Nanobody variants against small ribosomal subunit protein bS6

Target, bS6 from Candidatus Pelagibacteraceae: MNYYEHTYITVPELNEESSNSIKEKIEEILKKNDSKIVKEENWGVRSLAYSIKKNYRGKYSNLYIEGNSKVIKELEKFERYDERIIKFLSMKIKKIPEEESGLTVTS

Starting binder, a nanobody (VHH) of 118 residues: QGQLVESGGGLVQPGGSLRLSCADAGDPDIPYVMAWYRQAPGKERELVARINSGGFTNYADFVKGRFTISRDNAKSTLYLQMNSLKPEDTAMYYCARTPLADLDPIYWGQGTRVTVSA

Structure prediction before any mutation:
């Protein structure tokens, strides 16, 4: 059992239905692999450091996951082929942060 | 592109403390991963500590609880509190920022020198 920080970035103009669809797919993958989201932060639409797939802004979502390397690979497979997702990154971490980042937005 | 400006280095005795600061003039809307690296004479530049925009930190093994990385996102400032300094901590310390992608170039500051000697 390991902890991961998983960040994914979608196109900036993603409606709520599409956003929920992505999250539902992520949760489905996690559940099938006895894994779960422990903490989630929605960072909102922000600038990208460089253009990615012709986007200069993206919608950032930051997840903290309890799972294993297998589930991370499955998530990345899904995200690599979903056209709404322009970037993703996972990092193995020692513990889940207890405090909020200050980047979380509320809708 | 913004410029990283380090400060707070200096000469300190073993066991002493220093607080390094890094003013980040980059776009505050970009959630960079920020880091401190160091380079001692004759050695390669090595990671000291890393903090993501969510506040998660990673430390190199040699830090062993002596250093604390922090950031103030509102002020775009990165800090490194260094306690219990040892002569082997003598190095040029660099502030760095990376985009949220592991393959992208790291943006470096000019560095600030830390010298730990009796």
């Amino acid at each position: 059992m390991n902890y991961y920080e998983h960040t994914y970035i979608t196109v900036p103009e993603l409606n709520e239905e599409s956003s929920n669809s992505i999250k539902e797919k992520i949760e489905e993958i996690l559940k099938k692999n006895d894994s779960k989201i422990v903490k989630e932060e929605n960072w909102g639409v922000r600038s990208l450091a460089y253009s990615i797939k012709k986007n200069y802004r993206g919608k950032y979502s930051n997840l903290y996951i309890e799972g294993n390397s297998k589930v991370i690979k499955e998530l990345e497979k899904f995200e690599r082929y979903d056209e709404r997702i322009i970037k993703f990154l996972s990092m193995k971490i020692k513990k889940i942060p207890e405090e909020e980042s200050g980047l979380t937005v509320t809708s | 592109q913004g410029q990283l400006v380090e400060s707070g280095g200096g000469l300190v005795q073993p066991g002493g403390s220093l607080r390094l600061s890094c003013a980040d003039a980059g776009d505050p809307d970009i959630p960079y991963v920020m880091a401190w690296y160091r380079q001692a004479p004759g050695k390669e530049r090595e990671l000291v500590a890393r903090i993501n925009s969510g506040g998660f930190t990673n430390y190199a093994d040699f830090v062993k609880g002596r250093f604390t990385i922090s950031r103030d996102n509102a002020k775009s400032t990165l800090y490194l509190q260094m306690n219990s300094l040892k002569p082997e901590d003598t190095a040029m310390y660099y502030c760095a920022r990376t985009p949220l992608a592991d393959l992208d170039p790291i943006y470096w500051g000019q560095g600030t020198r830390v010298t730990v000697s009796a």

The site on the target spans several strands and loops. The strands carry hydrophobic and aromatic residues, including Trp43, Tyr60, Tyr64, Leu89 and Met91, among polar and charged ones such as Glu5, Thr7, Arg46, Ser47, Arg57 and Lys87. The loops add Leu48, Ala49, Tyr50, Ile93, Pro97, Ser101 and Leu103, among others. Residues are numbered sequentially along each chain, with no antibody numbering scheme.

The structures and binding effects described here, however plausible, are computed and not measured. Each trial makes a mutation in the best binder so far, called the reference, and is compared with it. The first reference is the starting design, which cannot be placed on the target with confidence.

1. Q: What is the verdict on N52K, in CDR2? A: Predicted to be detrimental. A short, neutral amide gives way to a long, positively charged side chain. Neither version of the binder has a reliable position on the target, so contacts cannot explain the drop. Asn52 stays.

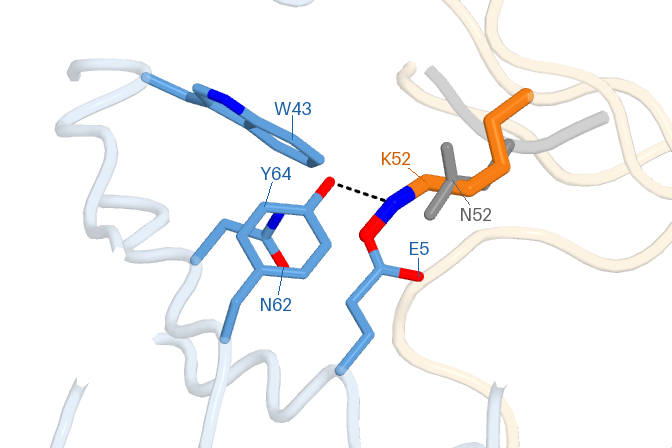
N52K near target Glu5, Trp43, Asn62 and Tyr64, with the old side chain in gray, the new one in orange and target residues in blue. Only one of the repeated predictions is pictured each time, with dashes for its possible hydrogen bonds; the text follows the consensus of the predictions, so the two can differ.

2. Q: What does D102G, in CDR3, do to affinity for the target? A: It lowers the predicted affinity. Glycine removes a negative charge and allows the backbone more freedom. Either could matter, but the binding geometry is uncertain both before and after. The reference keeps Asp102.

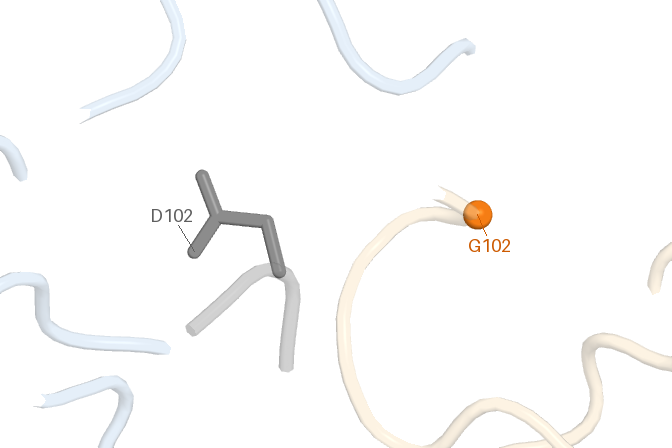
D102G, with the old binder laid onto the new pose and no target residue close enough to draw.

3. Q: In short, what is the expected effect of D104I on binding? A: Expected to have little or no effect. Exchanging this CDR3 acid for a branched hydrophobic residue leaves the binder still without a convincing placement, so there are no contacts to interpret. The starting design remains the reference.

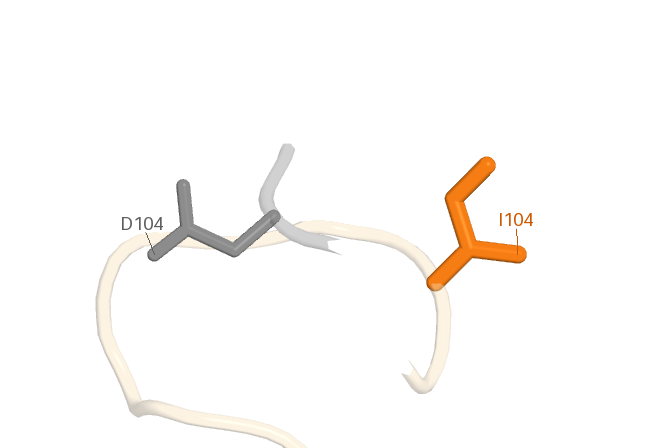
D104I, with the old binder superimposed on the new pose and no target residue within drawing range.

4. Q: Verdict on P105N, in CDR3? A: Predicted to be strongly beneficial. The previously unplaced binder now settles on the target, and its Asn105 rests against target Tyr50 and hydrogen-bonds to it. Proline restricts the backbone, so the gain may come from releasing the loop, from the new contact, or from both. This variant becomes the reference.

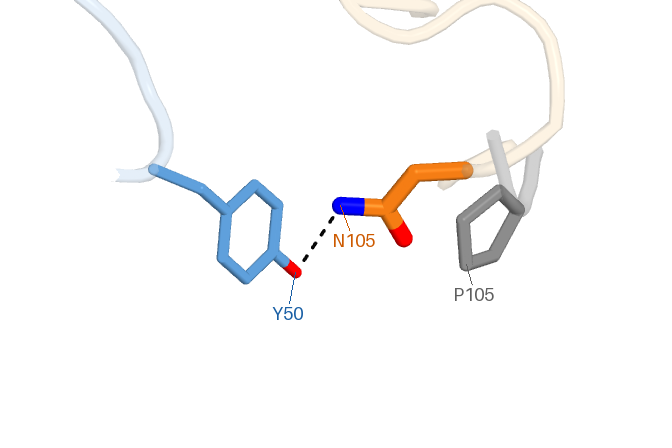
P105N beside target Tyr50.

5. Q: What does G54L, in CDR2, do to affinity? A: It lowers the computed affinity sharply. Binder Gly54 just grazes target Glu5, Trp43, Asn62, Tyr64 and Ser101, and with leucine the complex can no longer be modelled reliably. A glycine with so many neighbours probably has little room for a bulky replacement. Gly54 stays.

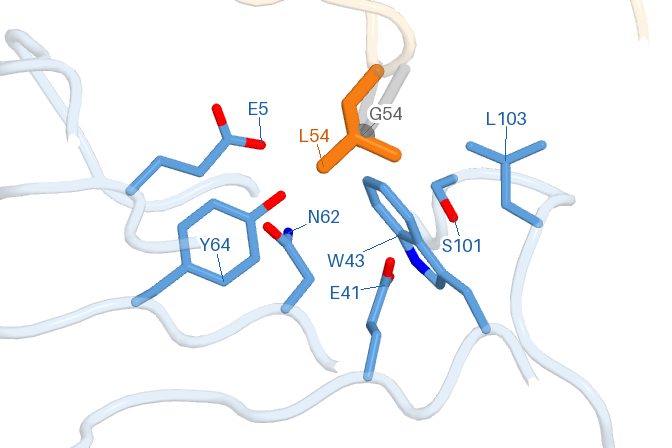
G54L among target Glu5, Trp43, Asn62, Tyr64 and Ser101.

6. Q: Briefly, how is I30P expected to affect binding? A: Expected to diminish it greatly. Ile30, in CDR1, lies against target Ser47 and Ala49, whereas the proline variant has no dependable placement. Proline may both remove useful packing and bend the loop. The mutation is dropped.

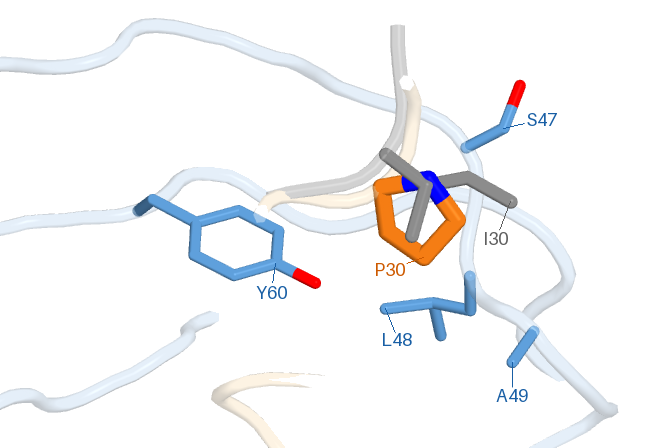
I30P near target Ser47, Leu48, Ala49 and Tyr60.

7. Q: What is the verdict on L100F, in CDR3? A: Highly detrimental, by prediction. Binder Leu100 nestles against target Thr7, Trp43 and Leu89. Phenylalanine is also hydrophobic, yet it leaves the binding geometry unresolved, which suggests that this patch accommodates a branched chain better than a larger, rigid ring. Leu100 stays.

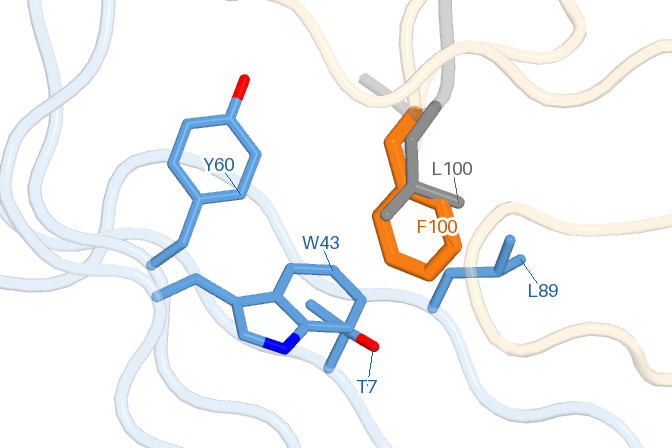
L100F with target Thr7, Trp43, Tyr60 and Leu89.

8. Q: What does I30N do to affinity for the target? A: It lowers the modelled affinity a great deal. Asparagine puts a polar amide where the binder's isoleucine met target Ser47 and Ala49, and no trustworthy complex results. Since asparagine lacks proline's backbone restriction, lost hydrophobic packing is a plausible cause common to both mutations. Ile30 stays.

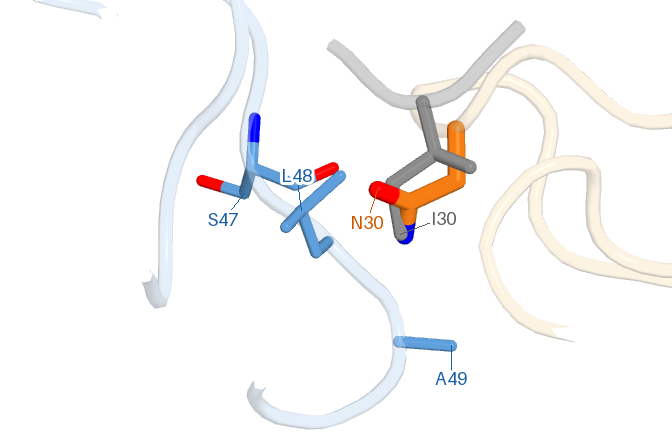
I30N beside target Ser47, Leu48 and Ala49.

9. Q: A short answer, please: what effect is expected from D102S? A: Expected to diminish binding greatly. Binder Asp102 only brushes target Tyr50, while serine packs against it and adds a hydrogen bond. Elsewhere, binder Asn52 loses its contact with target Met91. These changes do not clearly account for so large a drop, but they show that a new hydrogen bond need not improve a design. Asp102 stays.

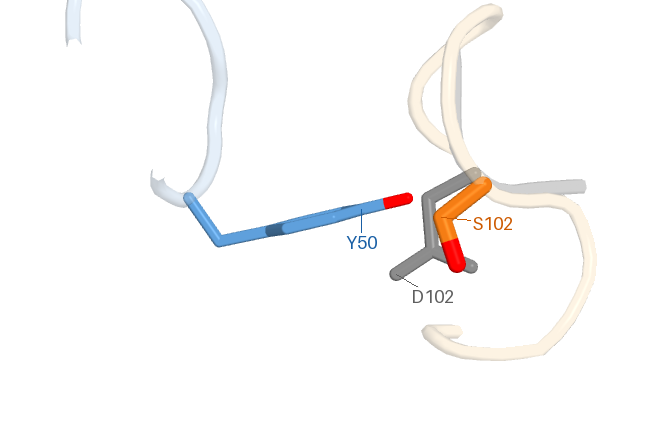
D102S next to target Tyr50.

10. Q: Verdict on P99L, in CDR3? A: Predicted to be strongly detrimental. Binder Pro99 sits against target Ala49, and with leucine the binder's position becomes uncertain. The ring may hold the loop in a shape that presents neighbouring Leu100, or leucine may simply be too large here. The reference keeps Pro99.

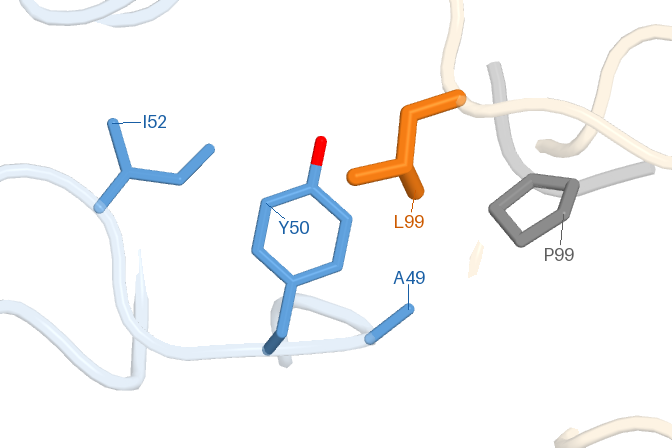
P99L near target Ala49, Tyr50 and Ile52.

11. Q: What does D102F do to affinity? A: It lowers the predicted affinity steeply. An aromatic ring could in principle turn the aspartate's glancing contact with target Tyr50 into stacking, but this variant has no well-defined binding arrangement. As with glycine and serine, the negative charge is gone, and that may matter more than size. Asp102 stays.

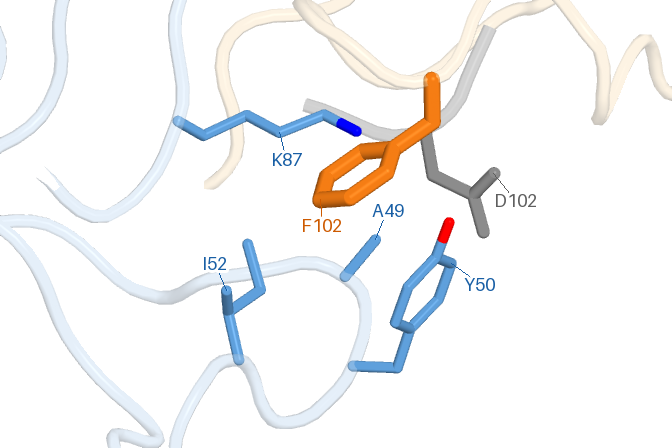
D102F with target Ala49, Tyr50, Ile52 and Lys87.

12. Q: In brief, what is the expected effect of N105F on binding? A: Expected to have essentially no effect. Phenylalanine keeps the packing against target Tyr50 and gives up asparagine's hydrogen bond. That bond therefore looks replaceable, and the gain in trial 4 may owe more to packing or to removing proline. The reference keeps Asn105.

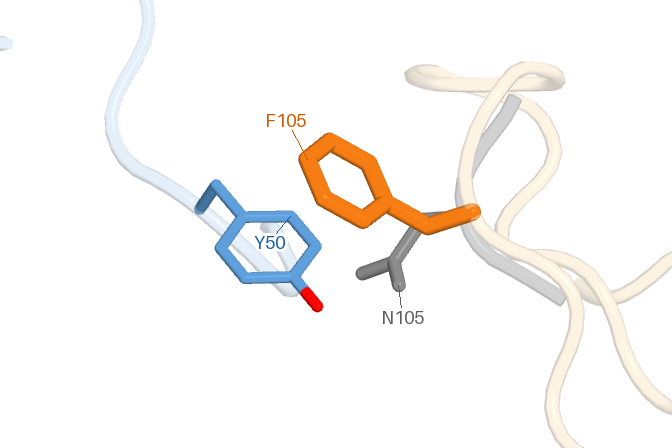
N105F beside target Tyr50.

13. Q: What is the verdict on F56S, in CDR2? A: Predicted to be beneficial. Binder Phe56 leans on target Ile93 and Pro97. Serine keeps both contacts and hydrogen-bonds to target Glu5, which also gains a bond from the backbone of binder Gly54. A small hydroxyl side chain seems to suit this acidic neighbour better than a large ring does. The new reference carries P105N+F56S.

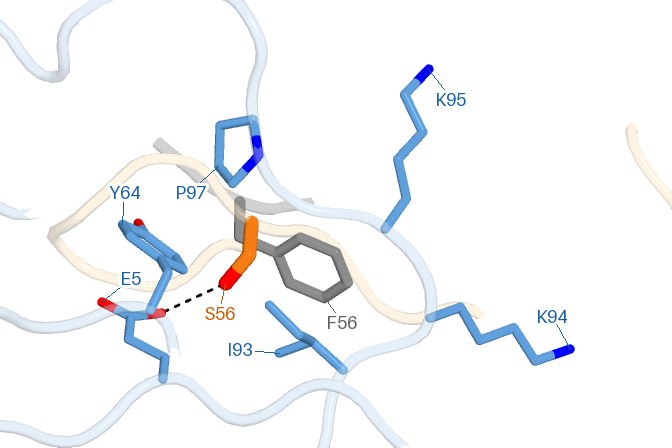
F56S among target Glu5, Tyr64, Ile93 and Pro97.

14. Q: What does I30T do to affinity for the target? A: It lowers the computed affinity sharply. In this reference, Ile30 packs against target Ser47, Leu48 and Ala49, whereas threonine hydrogen-bonds to the Ser47 backbone. Elsewhere, binder Asn105 lets go of target Tyr50, and binder Gly54 loses its bond to target Glu5. Binder Leu100 gains contact with target Tyr60, and the backbone of binder Ala101 bonds to target Tyr50. Threonine branches like isoleucine but is smaller and polar, which again points to a need for hydrophobic bulk. Ile30 stays.

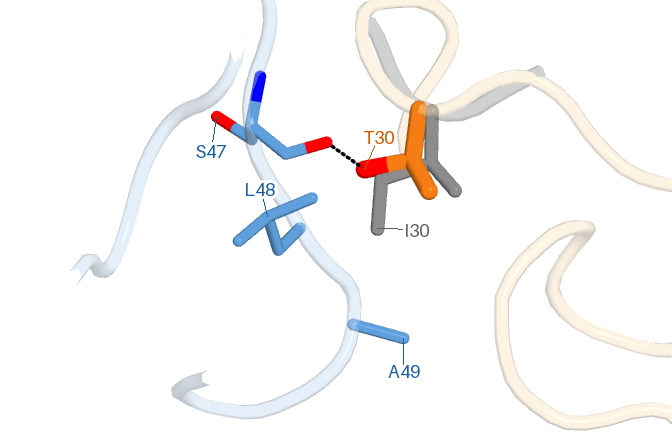
I30T next to target Ser47, Leu48 and Ala49.

15. Q: Briefly, how is S53P, in CDR2, expected to affect binding? A: Expected to enhance it. Serine and proline both rest on target Trp43. Binder Asp29 loses its salt bridge and backbone hydrogen bond to target Arg46, and binder Gly54 loses its backbone bond to target Glu5, so the contacts alone do not explain the gain. Proline may stiffen the loop or fit the aromatic surface better. The reference becomes P105N+F56S+S53P.

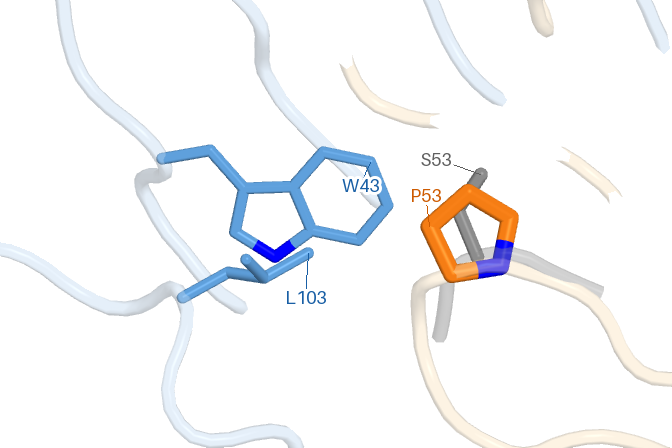
S53P with target Trp43 and Leu103.

16. Q: Verdict on D102I? A: Detrimental, by prediction. Isoleucine packs against target Tyr50, which aspartate hardly reaches, and the backbone of binder Ala101 gains a hydrogen bond to target Lys87. Despite these additions it ranks below aspartate, like every other replacement tried here. The acid may support the loop's shape or complement nearby positive charge, though no contact establishes either. Asp102 stays.

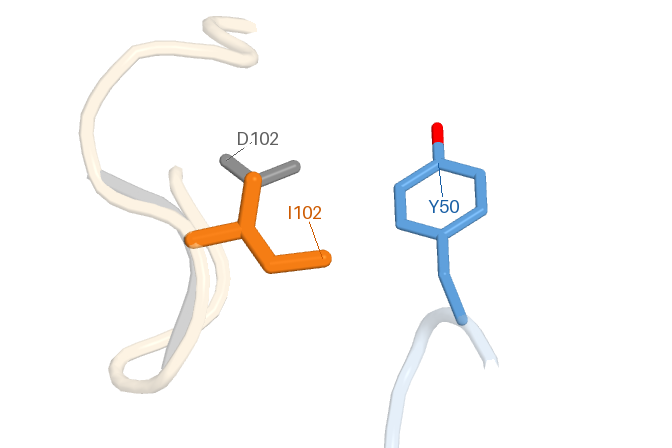
D102I beside target Tyr50.

17. Q: What does P53Y do to affinity? A: It lowers the modelled affinity greatly. Tyrosine keeps proline's contact with target Trp43 and also reaches target Thr7. Binder Asp29 regains its bonds to target Arg46, and binder Pro31 meets target Leu103. However, binder Leu100 comes off target Thr7, binder Asn52 loses its hydrogen bond to target Glu5, and binder Asp29 no longer packs against target Ser47. The large ring probably crowds its neighbours out of more useful positions. Pro53 stays.

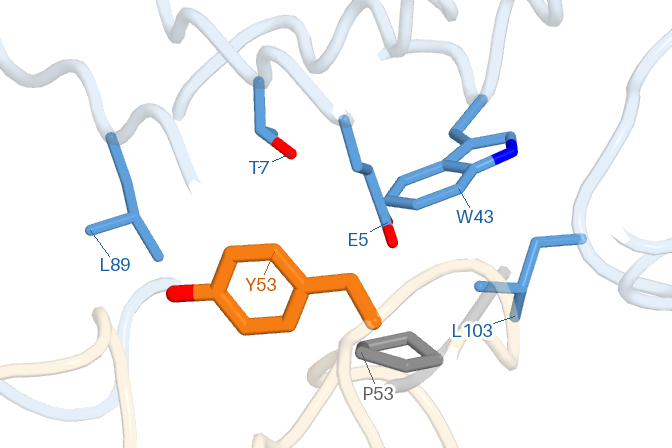
P53Y among target Glu5, Thr7, Trp43, Leu89 and Leu103.

18. Q: In short, what effect is expected from P31A, in CDR1? A: Expected to leave binding about the same. Binder Pro31 touches target Trp43, Arg46 and Tyr60. Alanine keeps the aromatic partners and loses Arg46, suggesting that neither that contact nor the proline ring is essential. The reference keeps Pro31.

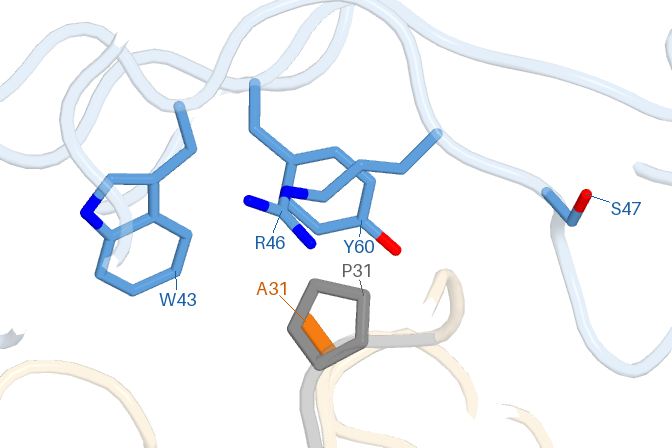
P31A near target Trp43, Arg46, Ser47 and Tyr60.

The best design overall is S53P+F56S+P105N, which ranks far above the start and has a confidently predicted interface.

Its sequence: QGQLVESGGGLVQPGGSLRLSCADAGDPDIPYVMAWYRQAPGKERELVARINPGGSTNYADFVKGRFTISRDNAKSTLYLQMNSLKPEDTAMYYCARTPLADLDNIYWGQGTRVTVSA

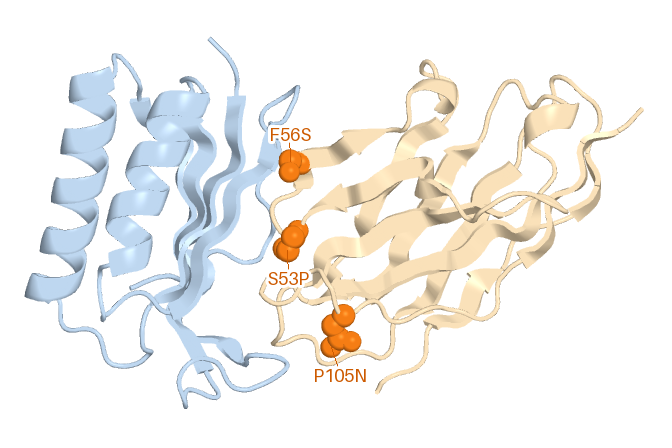
The whole final complex, with the target in pale blue, the binder in pale orange and the side chains of S53P+F56S+P105N as orange spheres.

What does this target want from a binder? The predictions favor compact nonpolar side chains around target Trp43, supplied by binder Pro31, Pro53 and Leu100, with alanine serving about as well at position 31. Binder Leu103, never varied, extends this patch to target Leu89 and Met91. They also favor a hydrophobic isoleucine at binder position 30, against target Ser47 and Ala49, and proline at 99, against the same alanine.

Around that core, the predictions favor small polar partners. Binder Asn52 and Ser56 hydrogen-bond to target Glu5, and the backbone of binder Gly54 bonds to target Tyr64. Binder Asp29 bonds to target Ser47 and forms a salt bridge with target Arg57, while framework Asn73 bonds to the backbone of target Ser101, though no trial varies either binder residue. In CDR3, aspartate is preferred at 102, and either asparagine or phenylalanine serves at 105. Neither position is among the main contacts of the final model, so their influence may be indirect.

The predictions argue against proline or small polar residues at binder position 30, proline at 105, leucine at 54 or 99, large aromatic rings at 53 or 100, and removing the acid at 102. Lysine at 52 is also disfavored, although it is tested only in the starting design. Throughout, they favor a close fit of the loops as a whole over the mere addition of contacts.